The target is a MarR family winged helix-turn-helix transcriptional regulator from Actinomycetes.

Target sequence: MSSRKRVGEQIADVMQELIAAAVLTNERIARSVGLNVVDFQTYGVLVRHGGPMTPGQLAQITELPSSTTTRVLDRLEAKGMVRREPDPDDRRKTWVHAVPFDHPGAGAAYASILRQMEEVNAGFTVAELETVVRYLDAVKHVR

Starting nanobody, numbered sequentially along the chain: QVQLVESGGGLVQPGRSLRLSCAASGYNIGYFLVAWYRQAPGKQRELVASIKTYGITYYADSVKGRFTISRDNGKNTVYLQMNSLKPEDTAVYYCNVKIPNYWGQGTQVTVSS

Predicted complex (target, then binder):
């Protein structure tokens, strides 16, 4: 078996394990803050966007039905994690803002993960890490 | 844990510029989406600008074209360049990392004749 084929198979195996671990981690953290995984993931989309979004934009990215998106936003707003405001120039348009949410357990979990990643990264050269970035950036578009 | 320290605020005349800095310690800030918020007296804290890990930025309409957010990961610092300052920009400006949720202490910006 060629080195390229062998390494490609190793990447596929590791990626599946990584994805499974990430899903389980997010499920644990969501439960720790009193959210189901869909609500937590939707909040994450909004936060990673870096600015306000319409419910339609959220529904598109999450691939959730509009009715589900509304229920998610209602629950998040009730927990103080989002704020909805009408557009000042178009009262029919609503902007959803992420409200920064402080939960000691969730914060500690993310901080621990990032510290562990820094320790892992220290075992690689900068050139190796740059290759990893290039590869991950290339594959994030695969559907 | 992350500590965020803002600096660069002050009293300036309208039309002038200020550059705010948010220096982080305890973590590599390059892993985070970083935002600047501001809060004027009697108002809710509002998002001003944000910058993602790969340099993608967001600006509130009230500051677009006048403010620029940037980061220098080598110095573990995020900046807000504020040009053409107006009296309505008067506020306490806060640096924020949303996940985990950390805030700085804030720096006052006053734009007044």
């Amino acid at each position: 078996m060629s080195s390229r084929k062998r390494v490609g198979e190793q990447i596929a195996d590791v990626m599946q394990e990584l994805i499974a671990a990430a899903v389980l981690t997010n499920e644990r953290i969501a439960r720790s803050v009193g959210l189901n995984v869909v609500d937590f993931q939707t909040y994450g989309v909004l936060v990673r966007h870096g600015g306000p979004m319409t419910p339609g934009q959220l529904a598109q990215i999450t691939e959730l039905p509009s009715s589900t998106t509304t229920r998610v936003l209602d629950r998040l707003e009730a927990k103080g994690m989002v704020r909805r405001e009408p557009d000042p120039d178009d009262r029919r348009k609503t902007w959803v803002h992420a409200v920064p949410f402080d939960h000691p357990g969730a914060g500690a979990a993310y901080a621990s993960i990032l510290r562990q990643m820094e320790e892992v990264n220290a075992g690689f050269t900068v050139a190796e890490l740059e290759t990893v970035v290039r590869y991950l950036d290339a594959v994030k578009h695969v559907r | 844990q992350v500590q965020l320290v803002e600096s660069g605020g002050g009293l300036v005349q309208p039309g002038r510029s200020l550059r705010l800095s948010c220096a982080a310690s305890g973590y590599n800030i390059g892993y985070f989406l970083v935002a600047w918020y501001r809060q004027a007296p009697g108002k809710q804290r509002e998002l001003v600008a944000s910058i993602k890990t790969y340099g993608i930025t967001y600006y509130a309409d009230s500051v677009k074209g006048r403010f620029t957010i940037s980061r220098d990961n080598g110095k573990n610092t995020v900046y807000l360049q504020m040009n053409s300052l107006k009296p309505e920009d008067t506020a306490v400006y806060y640096c924020n990392v949303k996940i985990p949720n950390y805030w700085g202490q804030g720096t006052q910006v006053t734009v007044s004749s």

Every structure and binding outcome here was predicted by computation rather than measured.

## Trial 1

Under Y31F+K52R+Y58N+N101D, the nanobody's predicted affinity moved downward. All four binder positions had been in contact: Y31 with target L114 and E118, K52 with the backbone of target R48 and H49, Y58 with the target's G50–P52 loop, and N101 with target P100–D102. The variant could not be placed reliably, so we cannot tell which edit hurt.

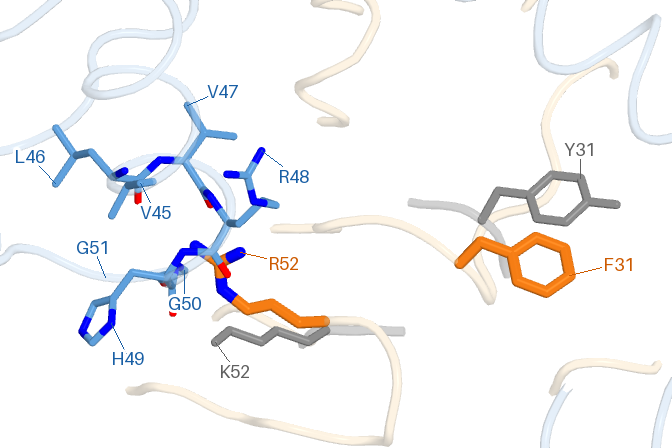
Y31F+K52R laid onto the earlier pose near target R48 and H49, with old side chains gray, new ones orange and target residues blue. Throughout, dashed lines are the polar contacts of just the one model drawn; the text counts only contacts that most of the models share.

## Trial 2

Introducing L33F+S50T+K52S brought a decline in predicted binding. Binder L33 had rested against target R48 and G50, while S50 and K52 in CDR2 hydrogen-bonded to the backbone there. No dependable pose emerged. Perhaps added bulk at 33 and 50, with a shorter reach at 52, spoiled that close fit.

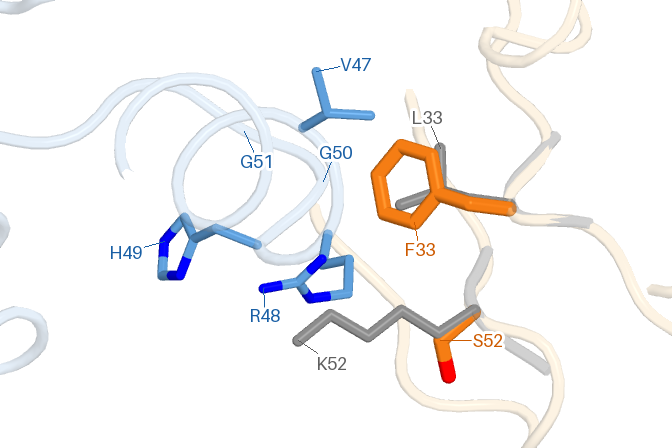
L33F+K52S laid onto the earlier pose, beside target R48, H49 and G50.

## Trial 3

The N28T+K98R+P100I variant was a keeper, predicted to bind better. In CDR1, T28 formed a hydrogen bond to target E118, which asparagine had only grazed. In CDR3, I100 lay against target Y110 and A111, where proline had met G107 and Y110, while R98 had less contact with target V47 than lysine had.

Either the new hydrogen bond or the larger hydrophobic side chain could explain the gain. All three edits went forward.

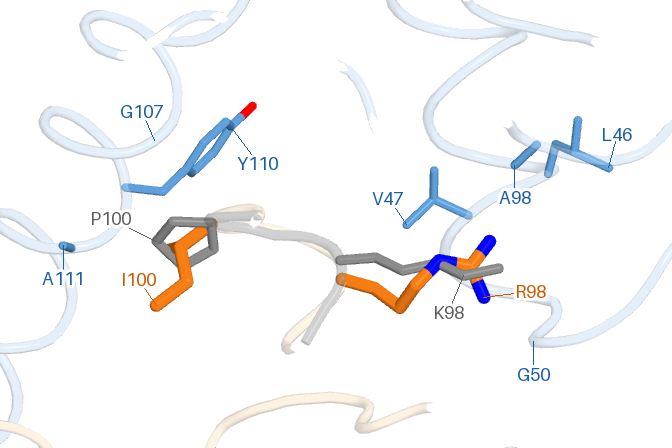
P100I+K98R with target V47, Y110 and A111.

## Trial 4

Computed against the running best, Y31K+Y58P+I99E was strongly negative for binding. The binder gave up tyrosines lying against target E118 and the G50–P52 loop, and put a charge where I99 had met target Y110. Burying glutamate at a hydrophobic contact is usually costly, though without a credible pose that remains an inference.

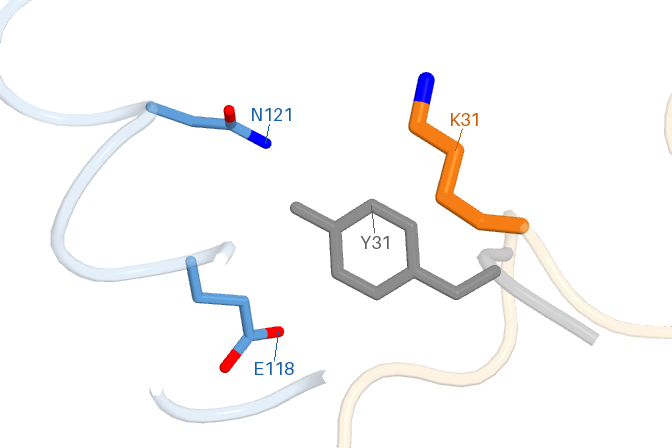
Y31K laid onto the earlier pose, near target E118 and N121.

## Trial 5

Under S50T+N96Q+R98K+Y102R, predicted affinity fell sharply. The three CDR3 residues had only brushed the target, whereas binder S50 had hydrogen-bonded to the backbone of target G50. Threonine keeps the hydroxyl but adds a methyl group that might crowd that backbone. The model found no settled pose, and the CDR3 edits may share the blame.

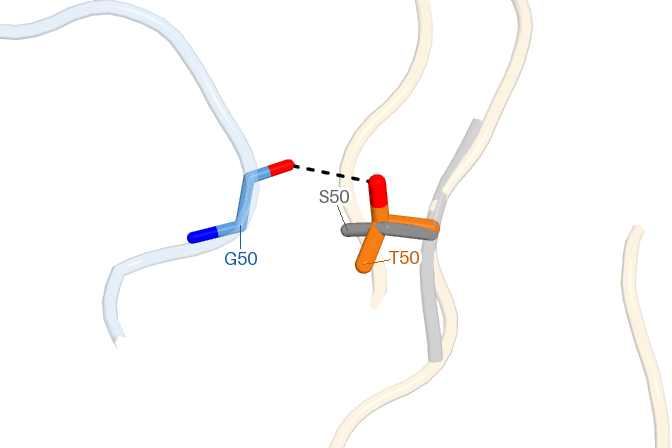
S50T beside target G50.

## Trial 6

Introducing L33W+K52W+R98W+N101V gave a steep decline in modelled binding. Three tryptophans arrived around target V47–G50, possibly more bulk than that surface could take. Valine also removed the amide of binder N101, a residue that had hydrogen-bonded to the backbone of target F101. No convincing complex formed.

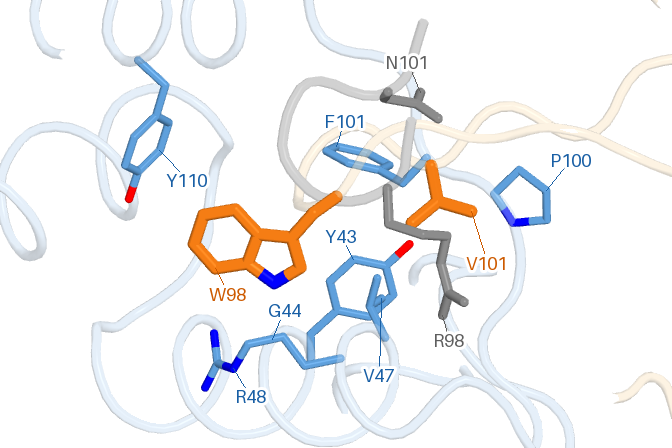
N101V+R98W with target V47, R48, P100 and F101.

## Trial 7

The Y58I+R98N variant was one to drop, predicted to bind far worse. Binder Y58 had covered target G50, G51 and P52, while R98 only skimmed target V47 and A98. Glycines expose backbone that a flat ring can lie against, so losing the tyrosine is the likelier cause, although the variant had no reliable pose to confirm it.

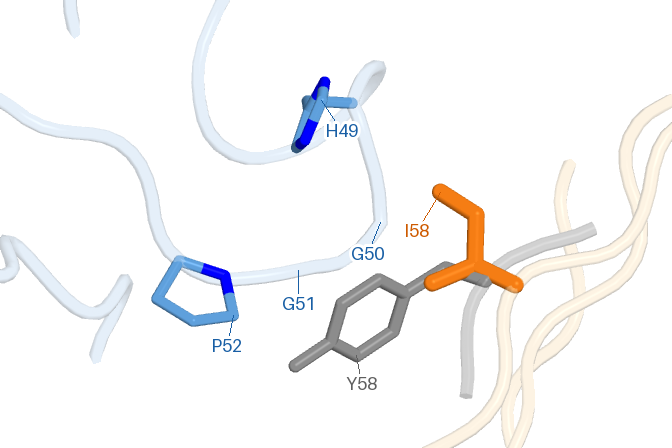
Y58I beside target G50, G51 and P52.

## Trial 8

Computed against the running best, Y54D+R98T+I100W+N101H came out positive for binding. In CDR3, T98 settled against target V47, and W100 kept target Y110 while trading A111 for L114. Binder H101 preserved the hydrogen bond to the backbone of target F101 and reached target Y43.

Binder D54 made no lasting contact, and T28 and Y31 lost their hold on target E118. That suggests the CDR3 edits together drove the gain. All four edits were carried forward.

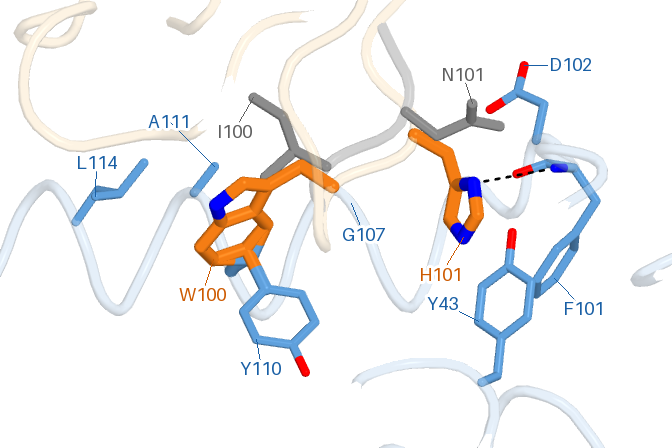
N101H+I100W with target Y43, F101, Y110 and L114.

## Trial 9

Under S50P+K52G+I99V+H101Y, expected affinity moved far downward. Proline removed the binder's hydroxyl beside target G50, and glycine removed the side chain resting on target H49. In CDR3, the residue facing target Y110 shrank while the one facing target Y43 and F101 grew. With no trustworthy pose, these effects could not be separated.

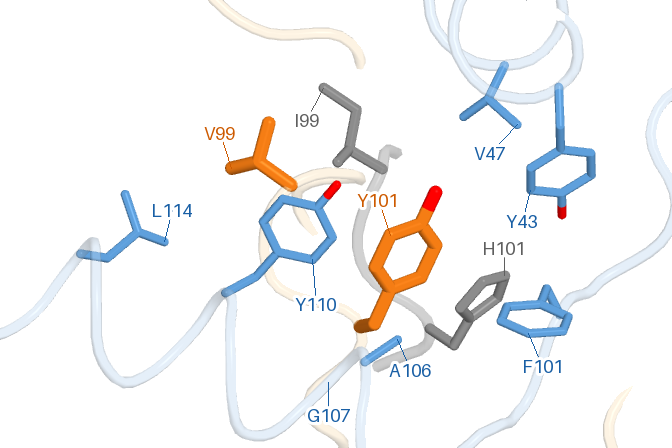
H101Y+I99V with target Y43, F101 and Y110.

## Trial 10

Introducing S50F+Y58L+Y102F produced a large decline in predicted binding. Two binder contacts with the target's G50–P52 loop changed at once: a small hydrogen-bonding residue became bulky, and a flat ring became a branched chain. These look more disruptive than losing a hydroxyl near target G107, but the variant's placement was too uncertain to check.

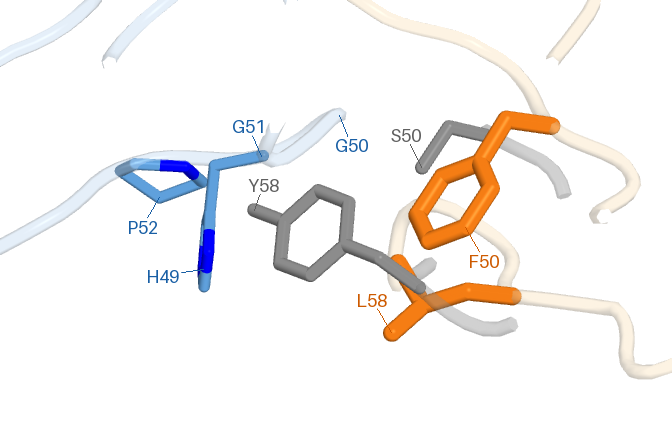
S50F+Y58L beside target G50, G51 and P52.

## Trial 11

The Y31P+T98G+Y102F variant showed no real gain or loss in predicted binding. Binder P31 and G98 made no persistent contact, and F102 met target G107 as tyrosine had. Meanwhile binder W100 left target L114 for F40, Y43 and F101, which may have offset the lost contact with target V47. The running best stayed as it was.

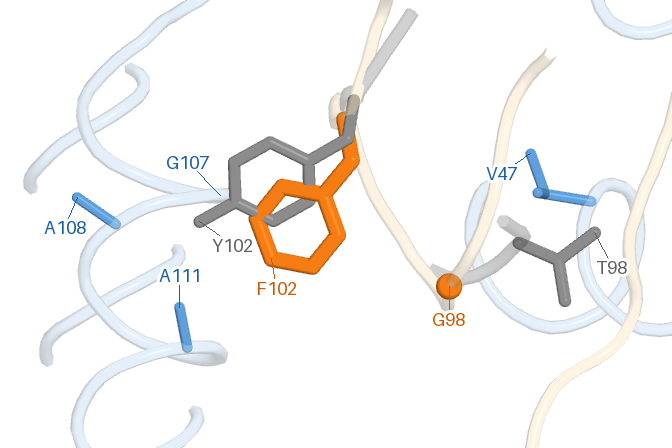
Y102F+T98G with target V47, G107 and A111.

## Trial 12

Computed against the running best, D54N+T98A+W100P+H101N was essentially flat for binding. Binder P100 met target G107 and A111 instead of Y110 and L114, A98 only grazed target V47, and N101 kept the hydrogen bond to target F101. Binder T28 and Y31 regained target E118, perhaps compensating for the smaller CDR3 side chains. These edits were not kept.

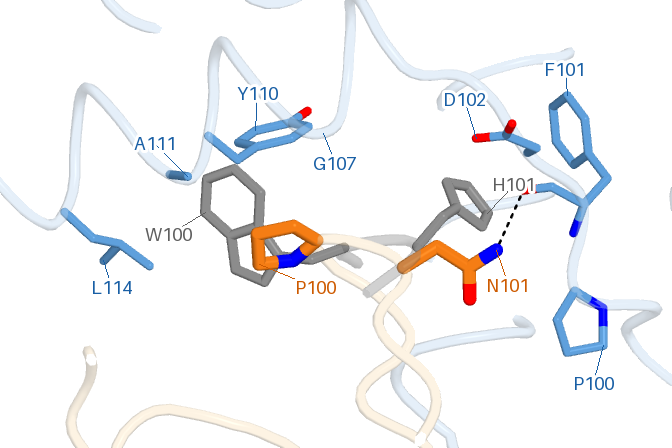
H101N+W100P with target F101, G107, Y110 and A111.

## Trial 13

Under Y27S+T28N, predicted affinity moved upward, and both edits were kept. Their own contacts do not explain it: S27 lost tyrosine's faint touch on target L114 and E118, and N28, the starting residue restored, only brushed E118.

The effect may have been indirect. Binder Y31 now lay against target L114 and E118, while W100 left L114 and gained F40. In this model the tryptophan sat in a pocket of target V33, F40, Y43, M81, F101, A106 and Y110, its backbone hydrogen-bonded to that of target H103.

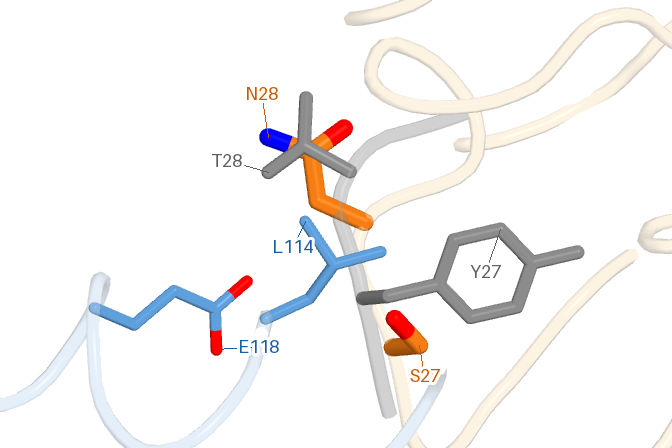
Y27S+T28N near target L114 and E118.

## Trial 14

Introducing N28R+Y31I+W100I+Y102W led to a decline in computed binding. The pose shifted, and binder I100 reached only target Y110 and L114, leaving the pocket that tryptophan had filled. Neither R28 nor I31 held the target steadily, and W102 kept target A111 but lost G107. Losing the aromatic contacts at 100 and 31 plausibly accounts for the drop.

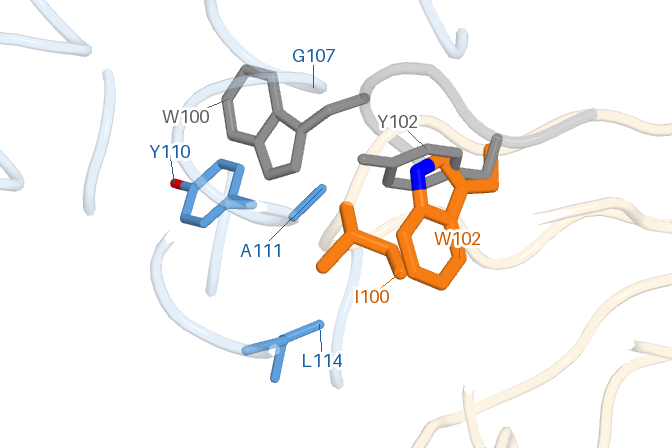
W100I+Y102W near target Y110, A111 and L114, with the old binder laid onto the new pose.

## Trial 15

The Y31W+Y58H+I99L+Y102K variant was one to discard, with far weaker predicted binding. Much of the packing survived: W31 on target L114, H58 on the target's G50–P52 loop, and L99 on target Y43 and V47. But K102 lost tyrosine's contacts with target G107 and A111, and binder W100 and H101 lost their hydrogen bonds to target H103 and D102, respectively. CDR3 may have been less well seated.

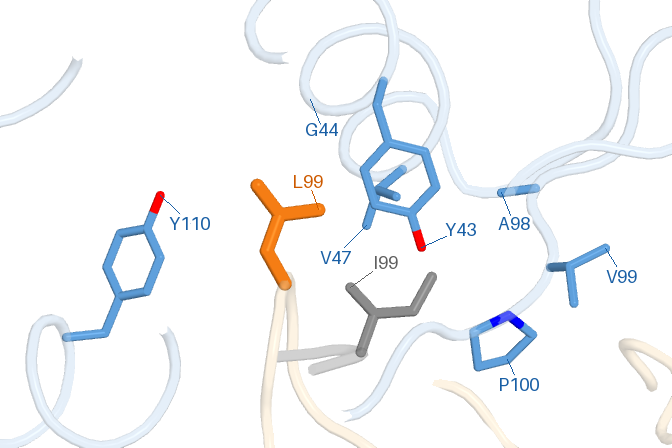
I99L with target Y43, V47 and P100.

## Trial 16

Computed against the running best, Y31P+Y58G was heavily negative for binding. The binder lost one ring against target L114 and E118 and another against the target's G50–P52 loop, and no reliable pose remained. Y31P had been tolerated in trial 11, which points toward Y58G, but Y31 had since gained contacts, so both could matter.

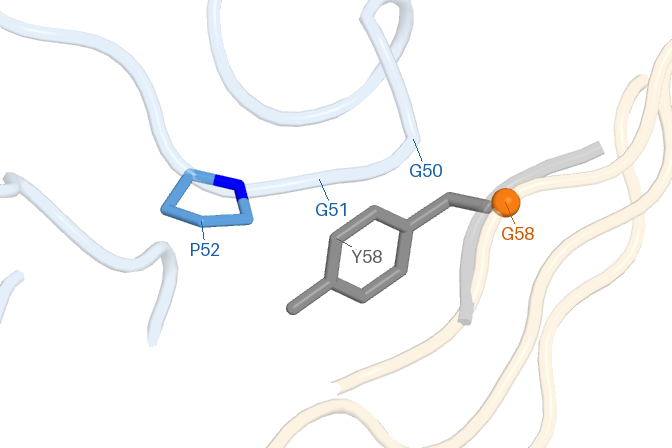
Y58G beside target G50, G51 and P52.

## Trial 17

Under Y58H+Y102R, modelled affinity dropped a long way. Binder H58 still covered the target's G50–P52 loop, and R102 left target G107 and A111 to form a salt bridge with target D102. However, the pose shifted, and binder W100 lost target F40, Y43 and M81. The new charge pair apparently could not repay that hydrophobic packing.

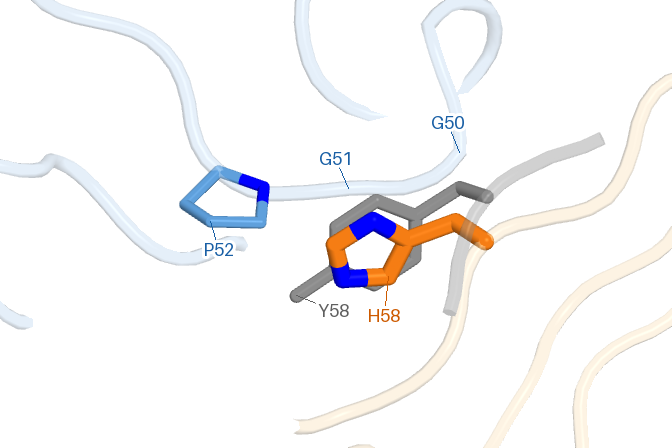
Y58H beside target G50, G51 and P52.

## The overall best and its interface

The best design came from trial 13 and differed from the start by Y27S+Y54D+K98T+P100W+N101H. It was predicted to bind far better than the starting nanobody, with moderate confidence in the modelled interface.

Final sequence: QVQLVESGGGLVQPGRSLRLSCAASGSNIGYFLVAWYRQAPGKQRELVASIKTDGITYYADSVKGRFTISRDNGKNTVYLQMNSLKPEDTAVYYCNVTIWHYWGQGTQVTVSS

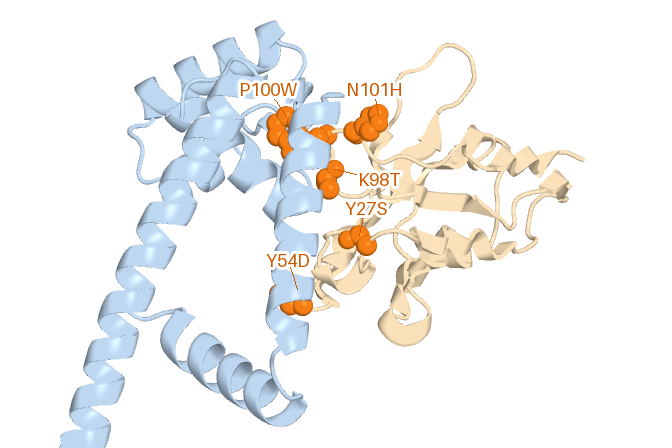
The final complex, with the target pale blue, the binder pale orange and side chains that differ from the start as orange spheres.

So what does this target want? In CDR3, the predictions favored a large aromatic, W100, in the pocket around target F40, Y43 and Y110, although a variant with proline there held level before that pocket was filled. Beside it, they favored hydrophobic I99 against target Y43, V47 and P100, a hydrogen-bonding residue at 101, and an aromatic such as Y102 against target G107 and A111.

In CDR2, they favored a small hydroxyl at S50 and a tyrosine ring at Y58 against the target's G50–P52 loop. Every variant that replaced either, or the nearby binder K52, fared worse. Binder Y31 and F32 covered target L114, and framework Y37 and W103 rested on target P100.

The predictions argued against crowding the target's G50–P52 loop, putting a charge at binder 99 or 102, and trading the tryptophan's packing for a salt bridge. Since every trial combined edits, each of these preferences is an inference about side chains working together.